Antibody substitutions against a bacterial thiamine-binding protein domain-containing protein

Target sequence: MLAEIQVSPRPSGTDDDRYAHVDAAIAVIESSGLVHEVGAMGTTVQGSPDEIWPLLRAVHEATLAAGADGVTSVIKVGQARGDAGPSILDLVGKFRRGSGECAPAAD

Starting antibody Fv, with VH and VL each numbered sequentially: VH: EVQLVESGAEVKKPGSSVKVSCKASGYTSRLDAIHWVRQAPGQGLEWMGGILFIGDLTYYAQKFQGRVTITADESTSTAYMELSSLRSEDTAVYYCARLNVRRTNAFDVWGQGTTVTVSS VL: QSALTQPASVSGSLGQSVTISCTGTSSDVENLKHLSWYQQHPGKAPNLMIYETTRASGVSNRFSGSKSGNTASLTISGLQAEDEADYYCSSLGSGFRHVFGGGTKLTVL

Folding the sequences together gives this model.
């Protein structure tokens, strides 16, 4: 199962840490040990349905627990019957080249 | 300053269950996690599982799946670990530890340990 | 058997330096995600010494950590008698699971 979650907490952070509430949500994903990719517009996570669904709730609520007054989240989920769905690597692997093979942006 | 205080030592018979409590005092966050790590006499540290307070996310080591239940009461800042179907090899010190999810991603606070002895 | 391999024991004389290794031997932990090091004196709970390569608060600058590939190292310089303890590495595996190394007994000669 794949999920992408974008959290938009109000406010996004504090005077001392501009994105503290967003970073709290990312920290929950990182504590999961699940395969994930942090993007500019959201974070994609890969796992079983029983791992992903509770995680999505926790990620959303983490912004409120960190101190946000409210949050709006956009969640996309993709799931195939059985285990036939693509991985993150299957979808983006050809775009994730290491710096040792070529210079950035030259590829 | 966070401190973790565990419940007292226990002597149990084989086939019974034990429930150890871990009370956090000082500042605690719903973003923190409480994990359980045991140590048999003369042996190393063995991770058993943990709970992240936010979303009630629980995780168990495969070895303990089906025998361990980890719960939390956020209102009292207390986590619980229950181990069932006890055997003599479950004789160990049971530690609770805080995983600091936001800063260290490590076990930065430990309880004093709870000795559980399983004997006939 | 732990997927994090440590030597069973290491030794050094007062004032010397020693290094304790921790190697991830499975695909689950070979990247050593959220690596940490713990010191445990007999009869006491473990204490966090290093997380990734950063010293925990209150830890002497004689302790340093490094990580390269699938291997991490804890180095203790200027050995003192109180450094005699058991040392454990830990890492995050997949599925929210944590792993501890088998532990290393440091003897100060």

All structures and binding effects described here are predicted by computer rather than measured in a laboratory.

1. What happens with VH F53→L in CDR-H2 and VL K33→R in CDR-L1? Prediction: this candidate is expected to bind about as well as the starting design, which remains the current lead. Neither residue at VH 53 keeps a steady hold on the target. The arginine retains lysine's charge and its hydrogen bond to the backbone of target G33, adding some packing there without evident benefit.

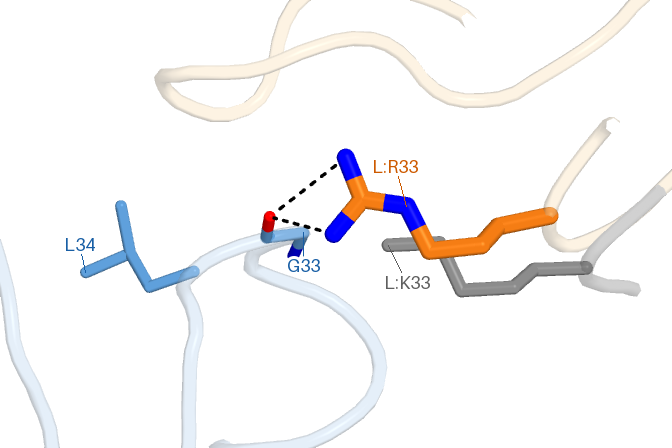
VL K33→R beside target G33 and L34, with the old side chain gray, the new one orange and target residues blue. Only one of the repeated predictions is pictured each time, with dashes for its possible hydrogen bonds; the text goes by what most predictions agree on, which may be fewer bonds.

2. How does VH V101→T in CDR-H3 fare? Prediction: a much weaker binder is expected. Valine rests against A27 and S31 on a target helix, whereas the threonine candidate cannot be placed reliably. The two side chains have similar shapes, so the likely problem is a polar hydroxyl where a methyl group sat.

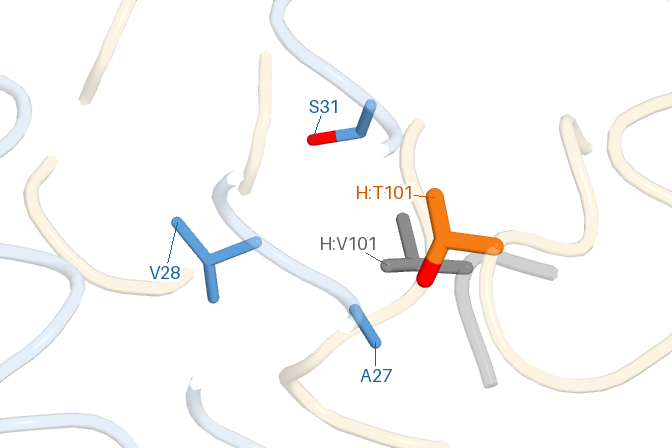
VH V101→T with target A27, V28 and S31.

3. What does VL L92→D in CDR-L3 do? Prediction: the candidate is expected to be a weaker binder. Leucine lies against target G33, and with aspartate the binding arrangement becomes uncertain. A short, charged side chain is probably a poor cover for this glycine in a target loop.

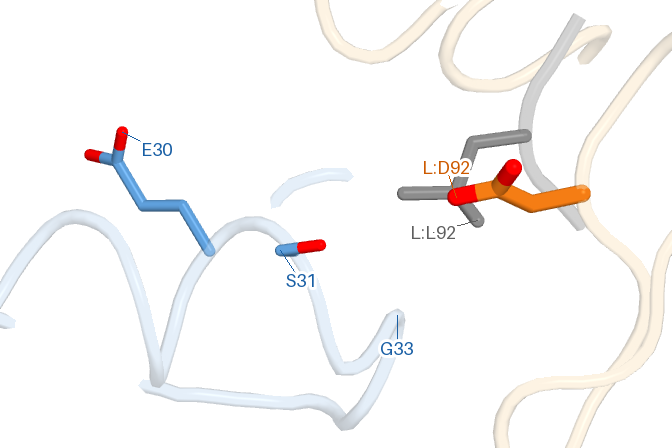
VL L92→D with target E30, S31 and G33.

4. What if VH V101→K and VL L92→E change both CDR3 loops together? Prediction: this is expected to be a much weaker binder. The original residues touch target A27, S31 and G33, and no dependable complex emerges once they are charged. Their separate effects are unknown, but the result agrees with both positions preferring nonpolar side chains.

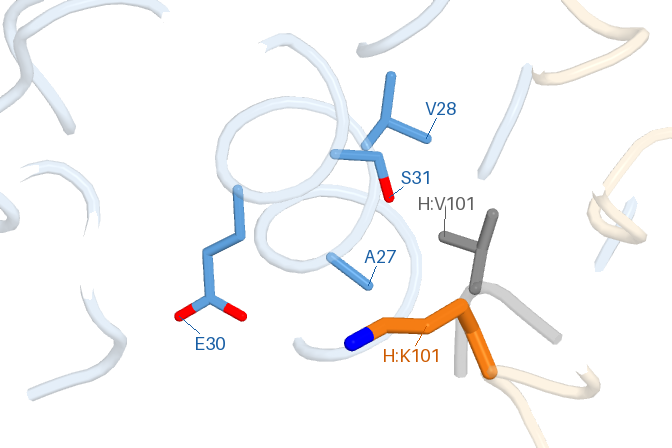
VH V101→K with target A27, V28, E30 and S31.

5. What follows from VH I54→V in CDR-H2? Prediction: the candidate is expected to be a stronger binder and becomes the current lead. Isoleucine meets target E61 and A62, while valine, one carbon smaller, keeps only E61. The smaller branched residue may fit more comfortably against this helix, although the contacts alone do not explain the gain.

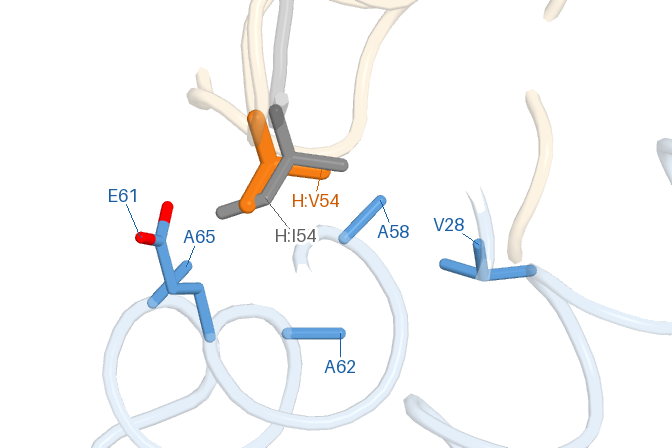
VH I54→V with target V28, A58, E61, A62 and A65.

6. How does VL H34→R in CDR-L1 compare? Prediction: binding is expected to stay about the same, so histidine is kept. It only grazes target E30 and S31, while arginine forms a salt bridge with E30, and VL K33 gains a hydrogen bond to the backbone of target G33. The cost of ordering arginine and stripping water from the charges may cancel the benefit.

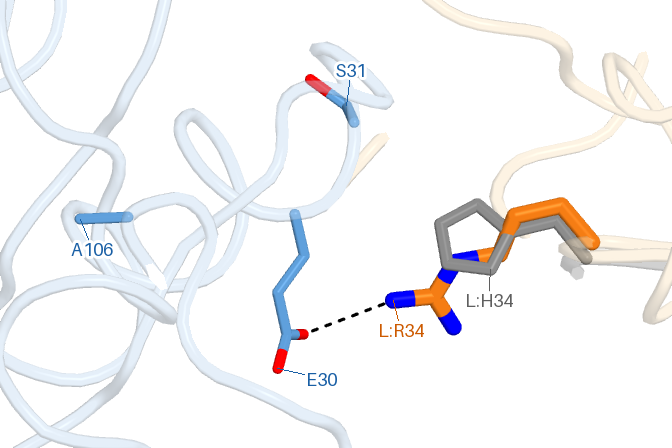
VL H34→R with target E30, S31 and A106.

7. What comes of pairing VL G93→T and VL F96→L in CDR-L3? Prediction: a much weaker binder is expected. In the current lead, the glycine brushes target G33, while the phenylalanine nestles against target S32, L34 and L55 and shares a backbone hydrogen bond with S32. The candidate has no trustworthy placement. Losing the ring, restricting the loop's flexibility, or both could be responsible.

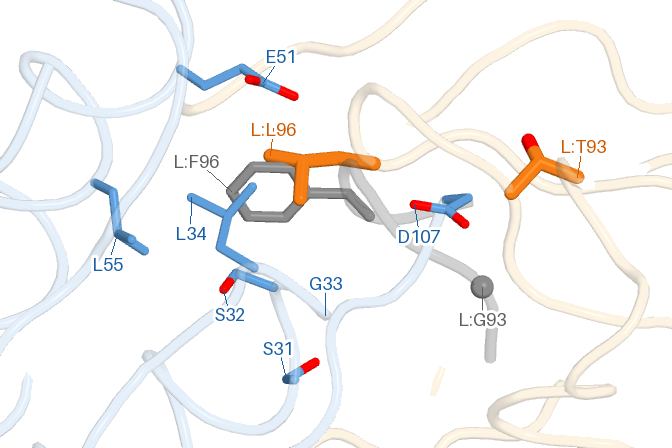
VL G93→T and F96→L with target residues including S32, G33, L34 and L55.

8. What about VH L31→R in CDR-H1 with VL G95→D in CDR-L3? Prediction: the result is expected to be a much weaker binder. The leucine covers target A62, A65 and A66, and the glycine lightly touches target S32, G33, L34 and E51. The new contacts are uncertain. Arginine may suit the alanine patch poorly, and aspartate may crowd the loop or repel target E51.

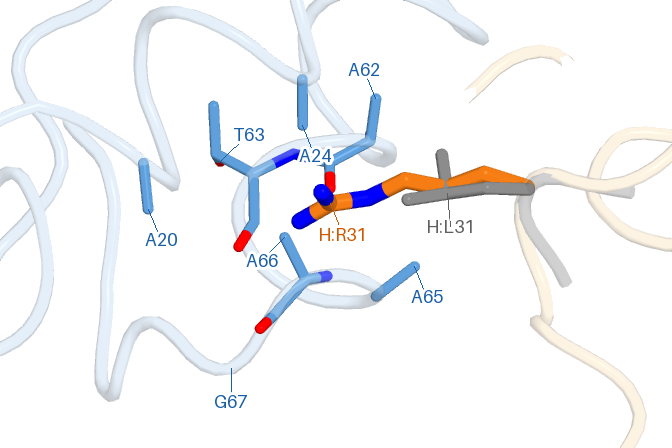
VH L31→R, overlaid on the current lead's pose, with target residues including A62, A65 and A66.

9. Where do VH R30→K in CDR-H1 and VH V101→I in CDR-H3 take the design? Prediction: it is expected to be a stronger binder, and both substitutions enter the current lead. VH 30 trades a salt bridge with target E61 for packing against A65. The isoleucine keeps target A27 and S31 and also reaches V28. Fuller nonpolar packing is a plausible reason, though neither substitution can take the credit alone.

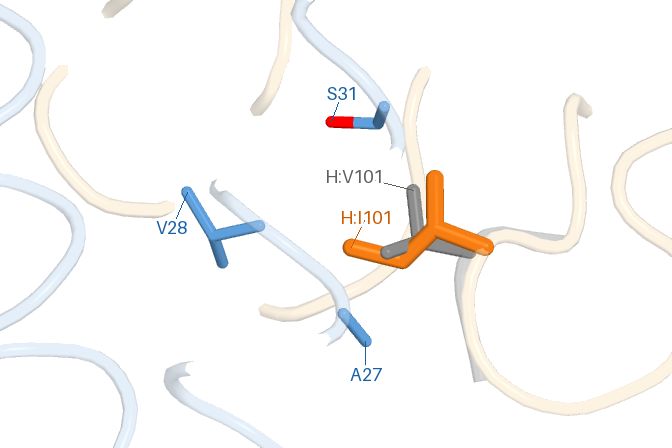
VH V101→I with target A27, V28 and S31.

10. What is the effect of VH L52→V in CDR-H2 plus VL S94→T in CDR-L3? Prediction: a weaker binder is expected. Leucine reaches target V28, but the shorter valine has no lasting contact. Serine skims target G33, and threonine skims both S32 and G33. The lost reach seems the likelier cause, although the pair leaves this open.

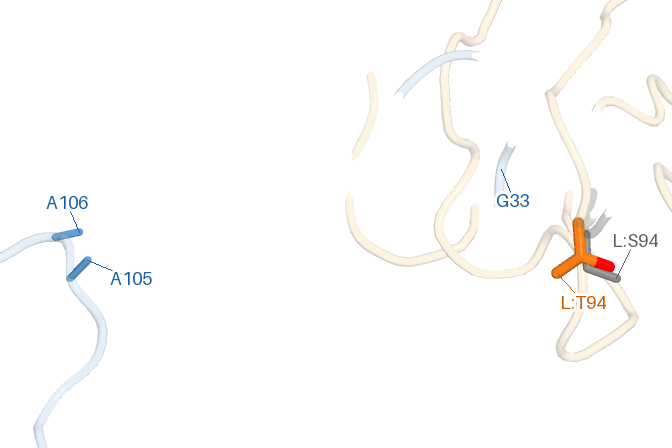
VL S94→T with target G33, A105 and A106.

11. How do VH L57→E in CDR-H2 and VL D28→N in CDR-L1 fare? Prediction: this candidate is expected to be a much weaker binder. Leucine sits against target P54 and L55, whereas glutamate keeps only P54. Neither residue at VL 28 engages the target consistently, so suspicion falls mainly on bringing a charge to a nonpolar patch.

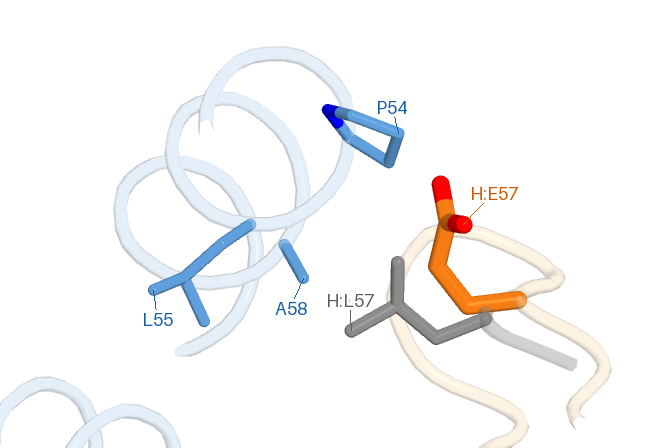
VH L57→E with target P54, L55 and A58.

12. What does VH F53→L in CDR-H2 do by itself? Prediction: a binder of similar strength is expected, and the current lead stays. Neither side chain makes a steady target contact, which may explain why exchanging one hydrophobic residue for another matters little.

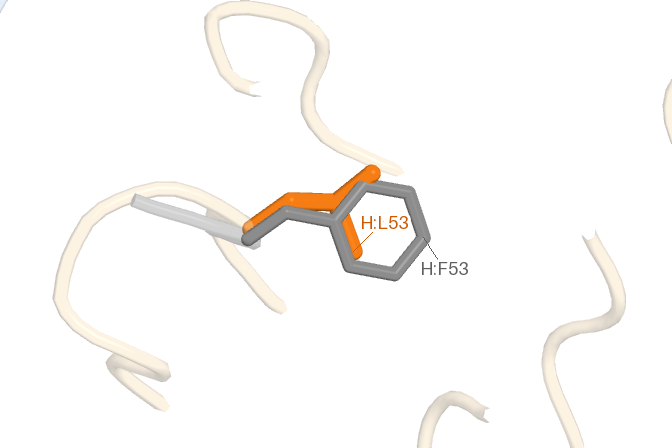
VH F53→L, with no target residue close enough to be drawn.

13. What happens when VH V54→M in CDR-H2 accompanies VH I101→V in CDR-H3? Prediction: the candidate is expected to be a much weaker binder. These positions meet target E61 and the A27, V28 and S31 patch, respectively, but the altered complex cannot be modelled with confidence. Earlier leads tolerate valine at VH 101, which suggests, without isolating it, that methionine is too long for VH 54.

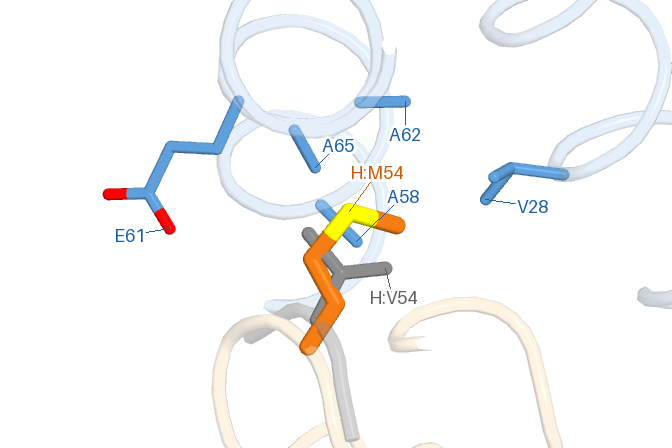
VH V54→M with target V28, A58, E61, A62 and A65.

14. How does VH L31→Y in CDR-H1 combine with VL K33→H in CDR-L1? Prediction: a much weaker binder is expected. The leucine lies across target A62, A65 and A66, while the lysine only just reaches target G33. No reliable arrangement is found for the candidate. Tyrosine may be too bulky for the alanine patch, though histidine could also contribute.

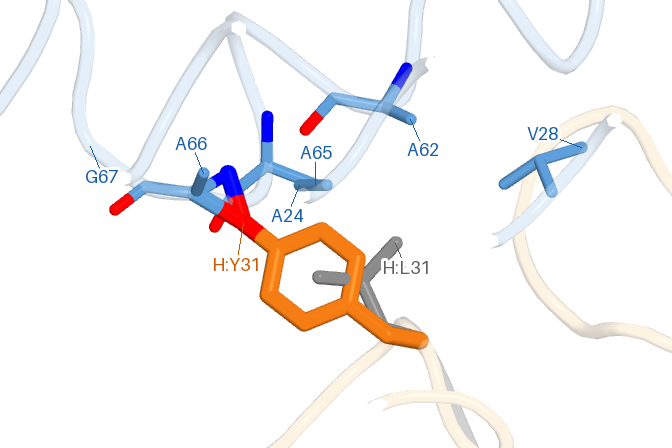
VH L31→Y with target residues including A62, A65 and A66.

15. What results from VH F53→L in CDR-H2 with VH L99→I in CDR-H3? Prediction: this is expected to be a stronger binder, and it becomes the current lead. Neither position holds a steady target contact before or after. Elsewhere, VH N105 gains packing against target S31 and VL H34 a hydrogen bond to target E30, while VH L31 loses target A65. Since VH F53→L alone changes little, VH L99→I probably matters, alone or with its partner, perhaps by reshaping CDR-H3.

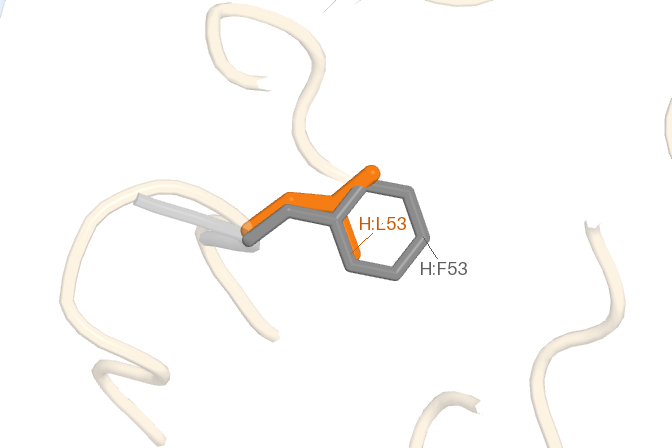
VH F53→L, with no target residue near enough to appear.

16. What does VL F96→L in CDR-L3 do on its own? Prediction: it is expected to give a weaker binder and is not kept. Leucine preserves the packing and backbone hydrogen bond with target S32 but loses S31 and L55, and VL K33 loses its hydrogen bond to target G33. The aromatic ring appears to span a surface that leucine cannot, which may also account for part of candidate 7's result.

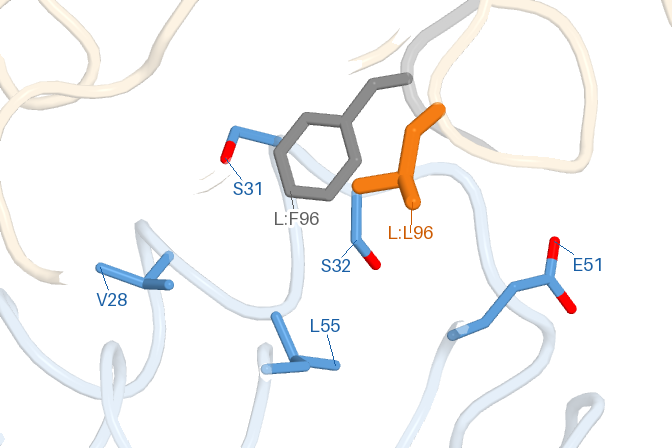
VL F96→L with target V28, S31, S32, E51 and L55.

The best design overall is candidate 15, which is expected to be a much stronger binder than the start. It carries VH R30→K, F53→L, I54→V, L99→I and V101→I, with VL unchanged.

Final sequence: VH: EVQLVESGAEVKKPGSSVKVSCKASGYTSKLDAIHWVRQAPGQGLEWMGGILLVGDLTYYAQKFQGRVTITADESTSTAYMELSSLRSEDTAVYYCARINIRRTNAFDVWGQGTTVTVSS VL: QSALTQPASVSGSLGQSVTISCTGTSSDVENLKHLSWYQQHPGKAPNLMIYETTRASGVSNRFSGSKSGNTASLTISGLQAEDEADYYCSSLGSGFRHVFGGGTKLTVL

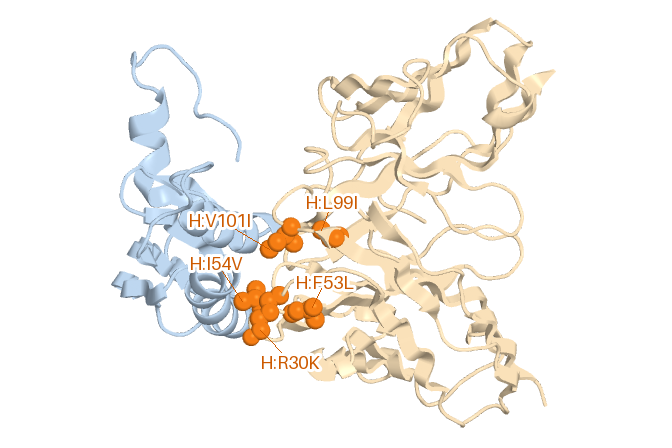
The whole final complex, with the target pale blue, the binder pale orange and side chains that differ from the start as orange spheres.

Against this target, the predictions favor closely sized nonpolar side chains on the helices. VH I101 covers target A27, V28 and S31, with VH L52 also reaching V28. VH L31 meets target A62 and A66, VH L57 covers target P54, L55 and A58, and a compact valine at VH 54 sits against target E61. Lysine at VH 30 and isoleucine at VH 99 belong to the favored design, though each is supported only as part of a pair.

Around target S31 to G33, the predictions favor an aromatic ring at VL 96 and leucine at VL 92, with the glycines at VL 93 and 95 probably best retained. Hydrogen bonds complete the site: the backbones of VL G95 and F96 pair with target S32, VL K33 with target G33, and VL H34 with target E30.

The predictions disfavor polar or charged replacements on the nonpolar patches, most clearly at VH 101 and VL 92 and probably at VH 31 and 57. Paired substitutions also caution against extra bulk at VH 31 or 54 and a shorter residue at VH 52. An added salt bridge does not by itself promise stronger predicted binding, and the fit of the hydrophobic side chains appears to count for more.